The target is a competence protein from Lactobacillus, or possibly one domain of it. Its site combines a short helix, the loops that follow it and a few residues from elsewhere in the chain.

Target sequence: MRCLMCDSKFLPEMDFRKIFSLFNDLNQKLCHSCQGKFSYVVGGCSNCQSPRVENGLCRDCRAWQKAEKILLKNTAVCYYNQAFHDLSVAYKRYGDYQMKEVLKYLASPALKNFDADYYIPIPTTQSHIKKRGYDTISEVFDGLVPLSPFLSKVDGQKSQGEKNRQERLQTPQTFYIKTSATIKTGSKILLLDDIYTTGRTLYHARNAIFTAYPNVKIESFTISR

The binder is a nanobody, which starts as: QVQLQESGGGLVQAGGSLRLSCAGSGRTSDLVQIAWFRQAPGKEREFVSSIQLFAGNTVYRDSVKGRFTIARDNAANAVYLQMNSLKPEDTAVYYCAAVGPGGRLDYWGQGTQVTVSS

Modelled complex:
């Protein structure tokens, strides 16, 4: 087999139990060297898995608990390191299709542990979709879970009549629920994004959903944090 | 299959040191990361430290940073956890775990008891 990252030939892991499950062995797409370049999340903050934890919650999640009262639980696959940076740049900046497949490969095993009613990808702006011809997050998760693209993001606010234009232009993008969205009361929602840093993007998306559908359970999944 | 075996646990006074070792047997060449976890009585199991086997990068829980050191033994197939300045709150069963090629914690040791007396 050829590694998706380095294009080197390698032999997939084989043992007698995996021989009877040939489809599981055929899914190995990275050689051992490339697989080992990622730093996998194995613990940390009870809410977002940050390694910067002392007593259950990290500093950022304590701040979110004060600000939002209800935490957004995030599950991540790996920590953001140079290997993940290079992967992300190759896909998002240079459009490398094989790097999309590496992102899918990293995400797939962890996503199998979720049983959500809706999998809602974090959208990019309409201007970026027009420029690139596709939504980068939706393309990574397509085929892994059934996507419900119920969120939209627009460039800036339609604000008017004020003196601090620089501050208004620096306001983060606003998410809102598409009119085509139908979400049942009591549903479980998994928000999907590529990178978790402080959680700001995901909390804004969650709050947009809560505004329209207050009786749902929302968690998030990212490939990196 | 991979089997992991912890050793080096025991009873130590506060401020003392212990060195835990995680030895692997079987098909260990496919492992990518080793982690230590601990579980005190009546508490949930918690992450302590991890090491990337290829690149050597380490991660530590904040409460052990500067006191604990995870490293690979140059004798191969072993990872150790050097625990210095031990506190009574470090008392727990310590588990070694390994990340396989799928990025999951597939393999766990049986655990070794660490008891820190005040």
């Amino acid at each position: 087999m050829r590694c998706l990252m380095c294009d080197s030939k390698f032999l997939p892991e084989m043992d007698f139990r995996k021989i009877f499950s040939l489809f599981n062995d055929l899914n190995q797409k990275l050689c051992h060297s490339c697989q080992g370049k990622f730093s996998y999340v194995v613990g940390g903050c009870s809410n977002c898995q940050s390694p910067r934890v002392e007593n259950g919650l990290c500093r950022d999640c304590r701040a979110w608990q004060k600000a939002e009262k209800i935490l957004l639980k995030n599950t991540a696959v790996c920590y953001y390191n140079q290997a993940f940076h290079d992967l992300s740049v190759a896909y998002k900046r240079y459009g490398d299709y094989q790097m999309k497949e590496v992102l899918k490969y990293l995400a797939s095993p962890a996503l199998k542990n979720f049983d959500a009613d809706y999998y809602i990808p974090i959208p990019t702006t309409q201007s970026h979709i027009k420029k690139r011809g596709y939504d980068t997050i939706s393309e990574v998760f397509d085929g892994l879970v059934p996507l419900s693209p119920f969120l939209s993001k627009v460039d800036g606010q339609k604000s008017q009549g004020e003196k601090n234009r620089q501050e208004r232009l620096q306001t983060p993008q606003t998410f809102y629920i598409k009119t085509s969205a139908t979400i049942k009361t009591g549903s479980k929602i998994l928000l999907l994004d590529d990178i978790y840093t402080t959680g700001r993007t995901l909390y804004h998306a969650r709050n947009a959903i809560f505004t329209a559908y207050p009786n749902v359970k929302i968690e998030s999944f990212t490939i990196s944090r | 299959q991979v089997q992991l075996q912890e050793s080096g646990g025991g009873l130590v006074q506060a401020g003392g040191s212990l060195r835990l070792s995680c030895a692997g047997s079987g098909r260990t060449s496919d492992l990518v990361q080793i982690a230590w976890f601990r579980q005190a009585p009546g508490k949930e199991r918690e992450f302590v430290s991890s090491i990337q086997l290829f690149a050597g990068n380490t991660v530590y829980r904040d409460s052990v940073k500067g006191r604990f050191t995870i490293a690979r033994d140059n004798a191969a197939n072993a990872v150790y956890l050097q625990m210095n300045s031990l506190k009574p709150e470090d008392t727990a069963v310590y588990y070694c775990a390994a990340v396989g090629p799928g990025g999951r914690l597939d393999y766990w040791g049986q655990g070794t008891q660490v008891t820190v007396s005040s």

All structures and binding outcomes here are computed, not measured. Numbering runs sequentially along each chain and follows no antibody scheme. Each mutant is compared with the parent sequence, meaning the best design so far.

What does F54Y do, adding a hydroxyl to an aromatic ring in CDR2?

Prediction: The mutant scores level with the parent sequence, so F54 stays. Phenylalanine rests against target G36, and tyrosine extends that contact to H32 and S33. Binder L31, however, loses its backbone hydrogen bond to target H32, which may cancel the gain.

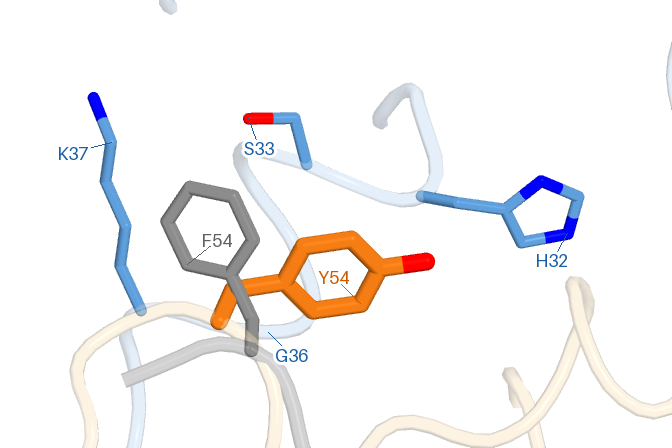
F54Y beside target H32, S33, G36 and K37, with the old side chain gray, the new one orange and target residues blue. In every panel, a dashed line is a polar contact in that particular model; the text follows the consensus of the predictions, so the two can differ.

How does CDR3 respond to P101V/L105F?

Prediction: This pair scores below the parent sequence and is dropped. In the parent, the backbone of P101 hydrogen-bonds to target Q35, and L105 lies against target V42. The mutant cannot be placed reliably on the target, so its contacts are unknown and neither substitution can be singled out.

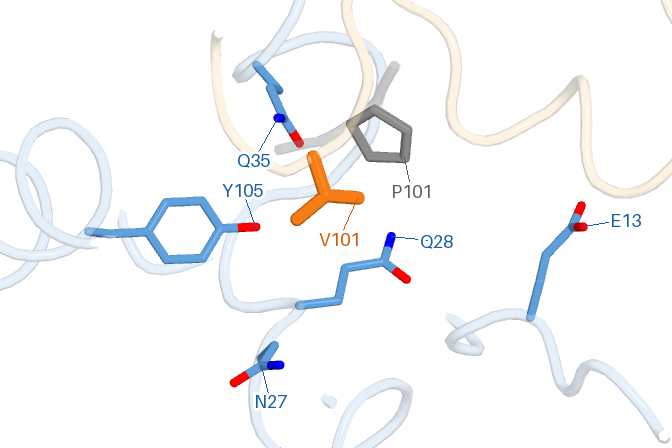
P101V with target E13, N27, Q28, Q35 and Y105.

What follows from S29Q, a longer polar side chain in CDR1?

Prediction: The two score about the same, and S29 remains. Serine's backbone hydrogen bond to target H32 gives way to a glancing contact from glutamine. Binder L31 also loses its bond to that histidine, while binder D30 settles against it, perhaps in compensation.

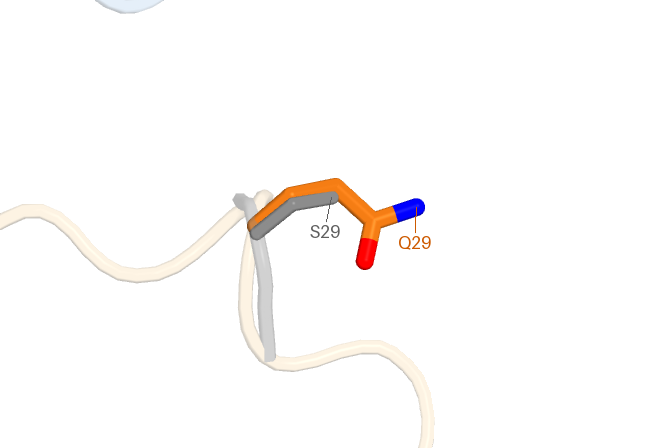
S29Q, with no target residue near enough to be drawn.

What about V32L, which adds one carbon to a hydrophobic side chain in CDR1?

Prediction: Leucine scores above valine, and V32L enters the parent sequence. Both touch target Q35 and Y40, but leucine reaches H32 in place of G36. The backbone hydrogen bond to target Q35 passes from binder P101 to G102, and binder D62 gains a backbone bond with target P51. The longer side chain probably fits better between the helix and the tyrosine.

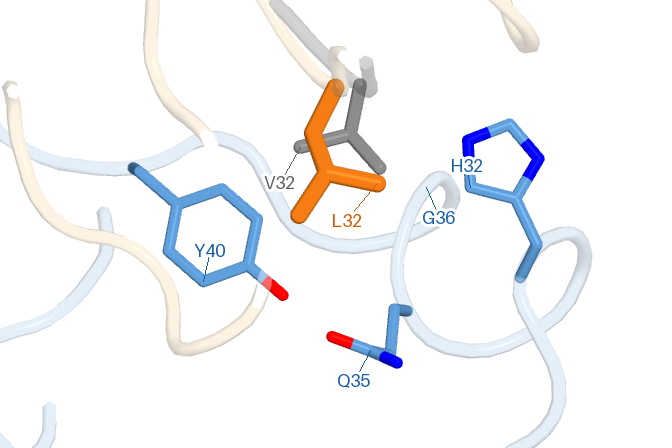
V32L among target H32, Q35, G36 and Y40.

Where does S50D/L105N land, with an acid in CDR2 and an amide in CDR3?

Prediction: It scores below the parent sequence and is set aside. Position 50 only grazes the target, at V42 before and S39 after. N105 trades leucine's packing against target V42 for a hydrogen bond to the V41 backbone, and binder L31, R61 and D62 each lose a contact. Giving up nonpolar cover on the valine may be costly, though the aspartate could also contribute.

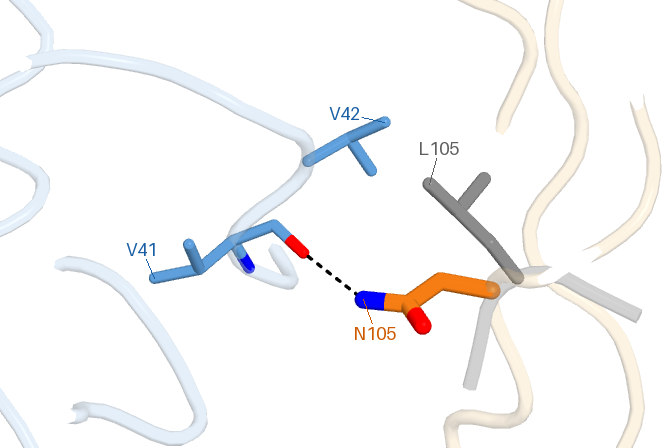
L105N next to target V41 and V42.

What happens when F54K replaces the CDR2 ring with a flexible, positive side chain?

Prediction: The mutant scores above the parent sequence and takes its place. Phenylalanine lies against target S33 and G36, whereas lysine merely brushes H32. Farther off, binder D62 gains a backbone hydrogen bond with target V53. The local contacts do not explain the improvement, although lysine may suit this polar edge better than either aromatic ring.

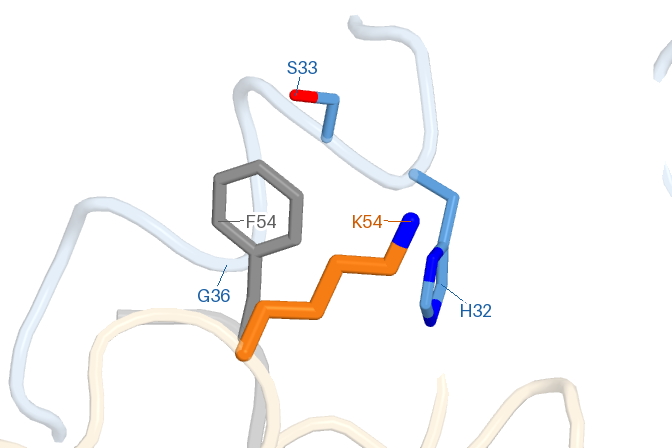
F54K near target H32, S33 and G36.

How does D30T/P101L fare, changing CDR1 and CDR3 together?

Prediction: Together they score above the parent sequence, and both are carried forward. D30 holds a negative charge near target E13; threonine keeps the packing there without the charge, though it lacks aspartate's backbone bond to target H32. P101 hardly reaches target Q35, while leucine rests against E13 and Q28. Less repulsion and more packing are both plausible causes, and this mutant cannot separate them.

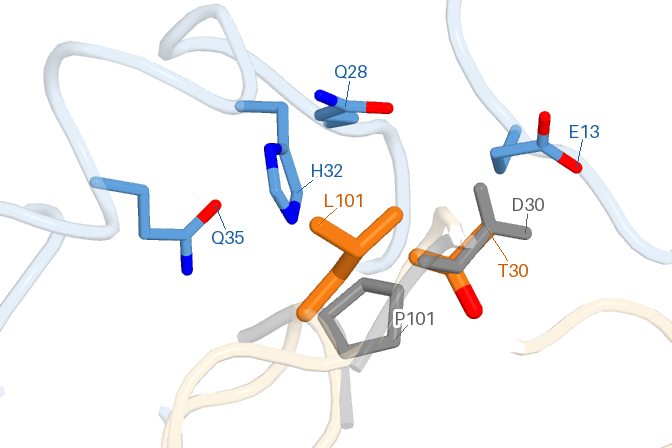
D30T/P101L with target E13, Q28, H32 and Q35.

What does G103L bring, placing a side chain where CDR3 has none?

Prediction: Leucine scores below glycine and is not kept. Glycine skims target Y40, while leucine presses against target Y40, Y105, L106 and P109. Binder R27 and A35 gain contacts too, but Q52 loses its hydrogen bond to the target K37 backbone, and binder V59 leaves target P51 and Y79. The new packing seems to come at the expense of the fit elsewhere.

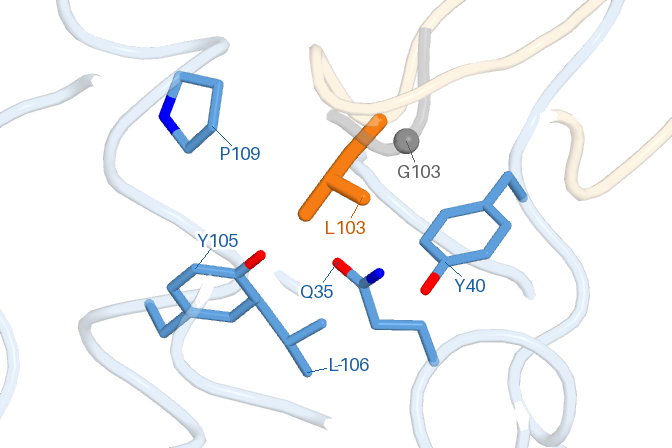
G103L among target Q35, Y40, Y105, L106 and P109.

And L32T/Q33F, at neighbouring positions in CDR1?

Prediction: This mutant scores far below the parent sequence and is discarded. It replaces L32, which packs against target H32, Q35 and Y40, and Q33, which both lies against Y40 and hydrogen-bonds to its backbone. No dependable binding pose emerges. Threonine offers less nonpolar surface and a phenyl ring cannot make that hydrogen bond, so either or both could be responsible.

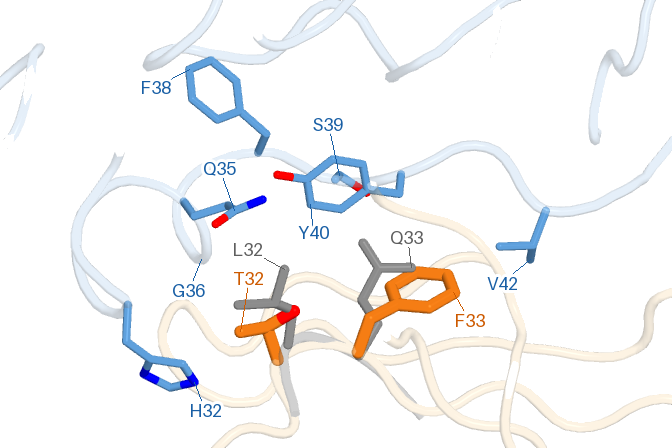
L32T/Q33F laid onto the parent's pose, with target H32, Q35, Y40 and their neighbours.

What comes of R27L, which removes a positive charge from CDR1?

Prediction: The result is roughly a tie, and the parent sequence keeps R27. Arginine forms a salt bridge with target E13, whereas leucine finds no lasting partner. A new salt bridge between binder D106 and target K18 may make up the difference.

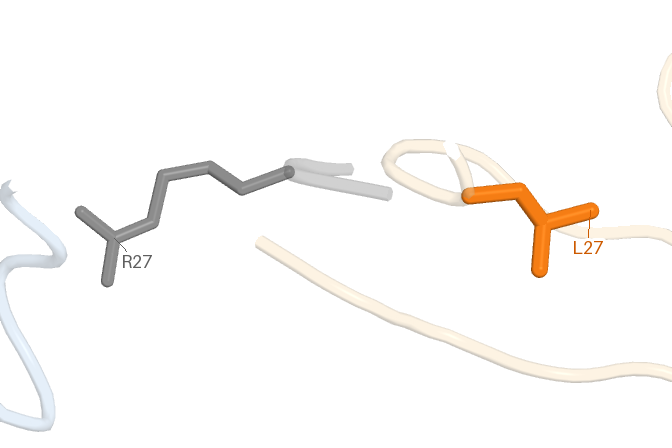
R27L with the parent laid onto the mutant's pose, and no target residue near enough to be drawn.

How does G102T compare, with a small branched side chain in CDR3?

Prediction: It scores below the parent sequence, so G102 stays. Both residues make only faint contact with target Q35 and P109. Elsewhere, binder R27 and A35 gain contacts and D62 moves away from the like charge of target E54, but binder Q52 loses its bond to target K37 and binder R61 its packing on target V53. These mixed shifts offer no clear cause.

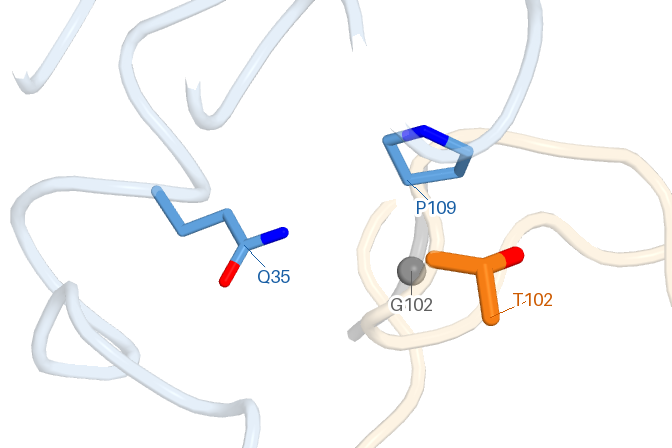
G102T beside target Q35 and P109.

What if S29E/G103E puts glutamate into both CDR1 and CDR3?

Prediction: The pair scores below the parent sequence, and neither is retained. Position 29 loses its backbone hydrogen bond to target H32, while E103 packs against target Y40 and L106, where glycine only skims Y40. S29Q loses the same bond without a penalty, which casts suspicion on the added charges or the bulk at 103, though neither is isolated here.

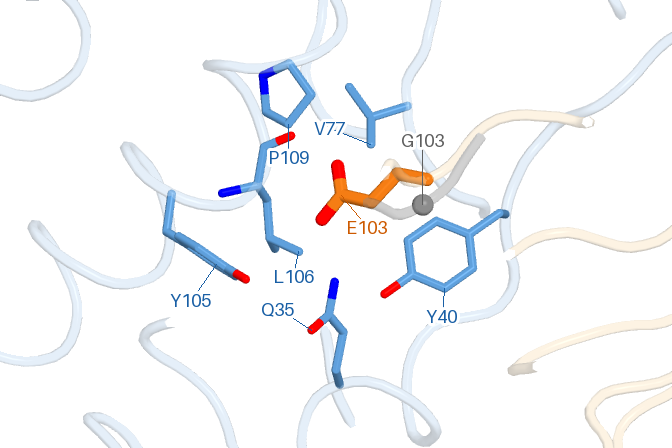
G103E with target Q35, Y40, V77, Y105, L106 and P109.

What is the effect of Q52Y, exchanging an amide for an aromatic ring in CDR2?

Prediction: Tyrosine scores far below glutamine and is rejected. Q52 hydrogen-bonds to the target backbone at G36, K37 and F38, where the helix ends. Tyrosine keeps the packing against target S39 but bonds to the Y40 backbone instead, and binder Q33, F37 and V59 lose packing on target Y40, V42 and P51 respectively. The rigid ring apparently cannot reproduce the amide's bonding pattern and unsettles the surrounding interface.

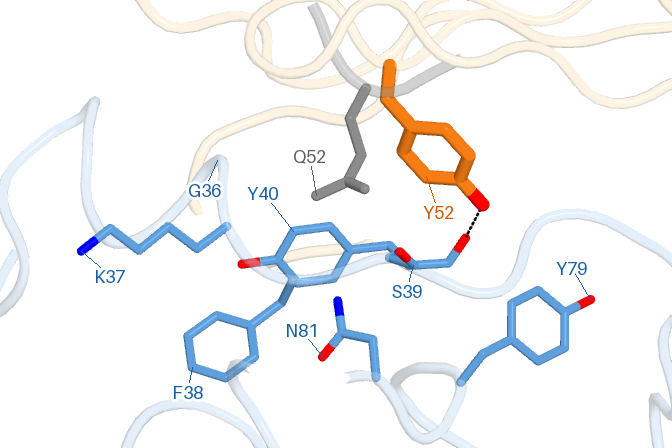
Q52Y alongside target G36 through Y40, Y79 and N81.

How does A55L do, enlarging a small side chain in CDR2?

Prediction: The mutant scores above the parent sequence, and A55L is adopted. Position 55 itself stays at the fringe, with alanine just reaching target G36 and leucine K37. Its neighbour K54, however, now hydrogen-bonds to target S33 and packs against G36 and K37, while binder Q52 gives up packing on target S39. The benefit is probably indirect, through the placement of the lysine.

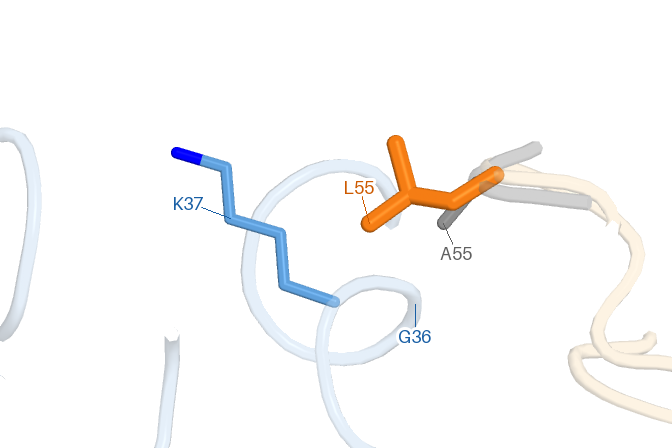
A55L near target G36 and K37.

What does G102T/G103L do in this parent sequence, replacing adjacent CDR3 glycines at once?

Prediction: It scores on a par with the parent sequence, which stays unchanged. T102 loses glycine's backbone bond to target Q35 and only grazes K18, D25 and P109. L103 adds packing against target Q35, Y40, Y105 and L106, while binder D62 loses packing on target V53. Gains and losses may balance, an outcome the earlier single substitutions would not suggest.

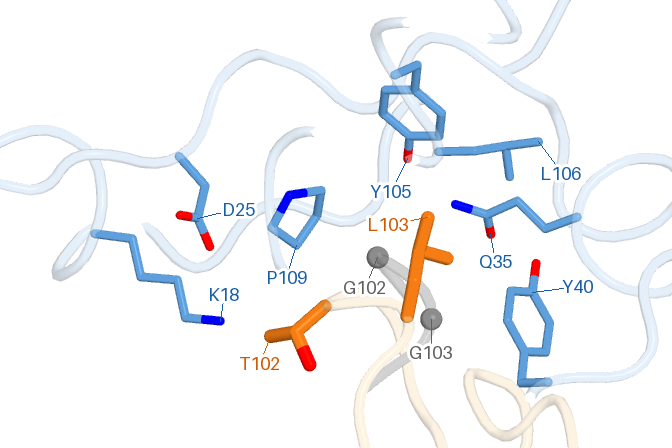
G102T/G103L with target K18, D25, Q35, Y40, Y105, L106 and P109.

And how does G103L fare alone, with L55 in place?

Prediction: The substitution scores below the parent sequence and is left out. Leucine again turns a light touch on target Y40 into packing against Y40, Y105, L106 and P109. This time binder F47 loses contact with target G44, binder D62 its packing on target V53, and binder G102 its bond to target Q35. Bulk here again appears to disturb contacts elsewhere.

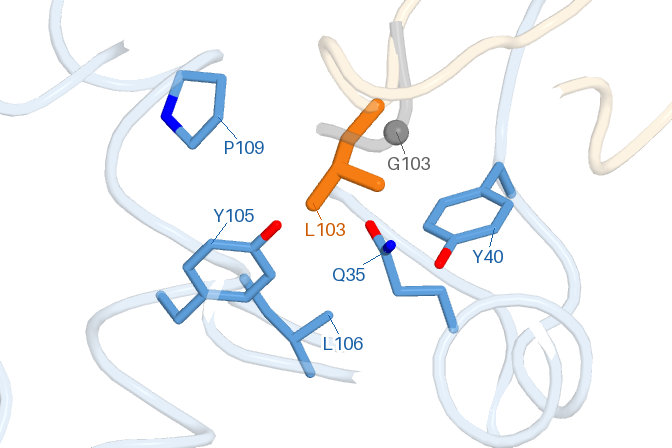
G103L beside target Q35, Y40, Y105, L106 and P109.

The best design overall is D30T/V32L/F54K/A55L/P101L. It scores far above the starting nanobody, and its interface is predicted with confidence.

Final sequence: QVQLQESGGGLVQAGGSLRLSCAGSGRTSTLLQIAWFRQAPGKEREFVSSIQLKLGNTVYRDSVKGRFTIARDNAANAVYLQMNSLKPEDTAVYYCAAVGLGGRLDYWGQGTQVTVSS

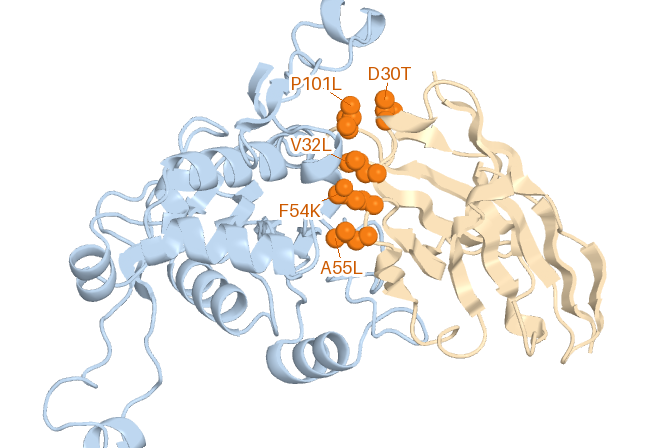
The whole final complex, with the target pale blue, the binder pale orange and the side chains that differ from the start as orange spheres.

What, then, does this target want from a binder? The predictions favor amide side chains that can bond to its exposed backbone: binder Q52 at target G36 through F38, and binder Q33 at target Y40. Around these they favor nonpolar packing, with binder L32 and V99 on target Y40, and binder F37, F47 and L105 on target V42. Binder V59, R61 and D62 hold the target loop from P51 to E54, although no mutant tests them.

At the edges, the predictions favor neutral T30 together with hydrophobic L101 near target E13, and flexible K54 with L55 beside it along the target helix. They argue against an aromatic ring at binder position 52, against replacing L32 and Q33 together, and against both tested pairs that remove L105. Glycine remains the preferred choice at binder 102 and 103, where larger side chains at best break even, despite the extra packing they bring at 103.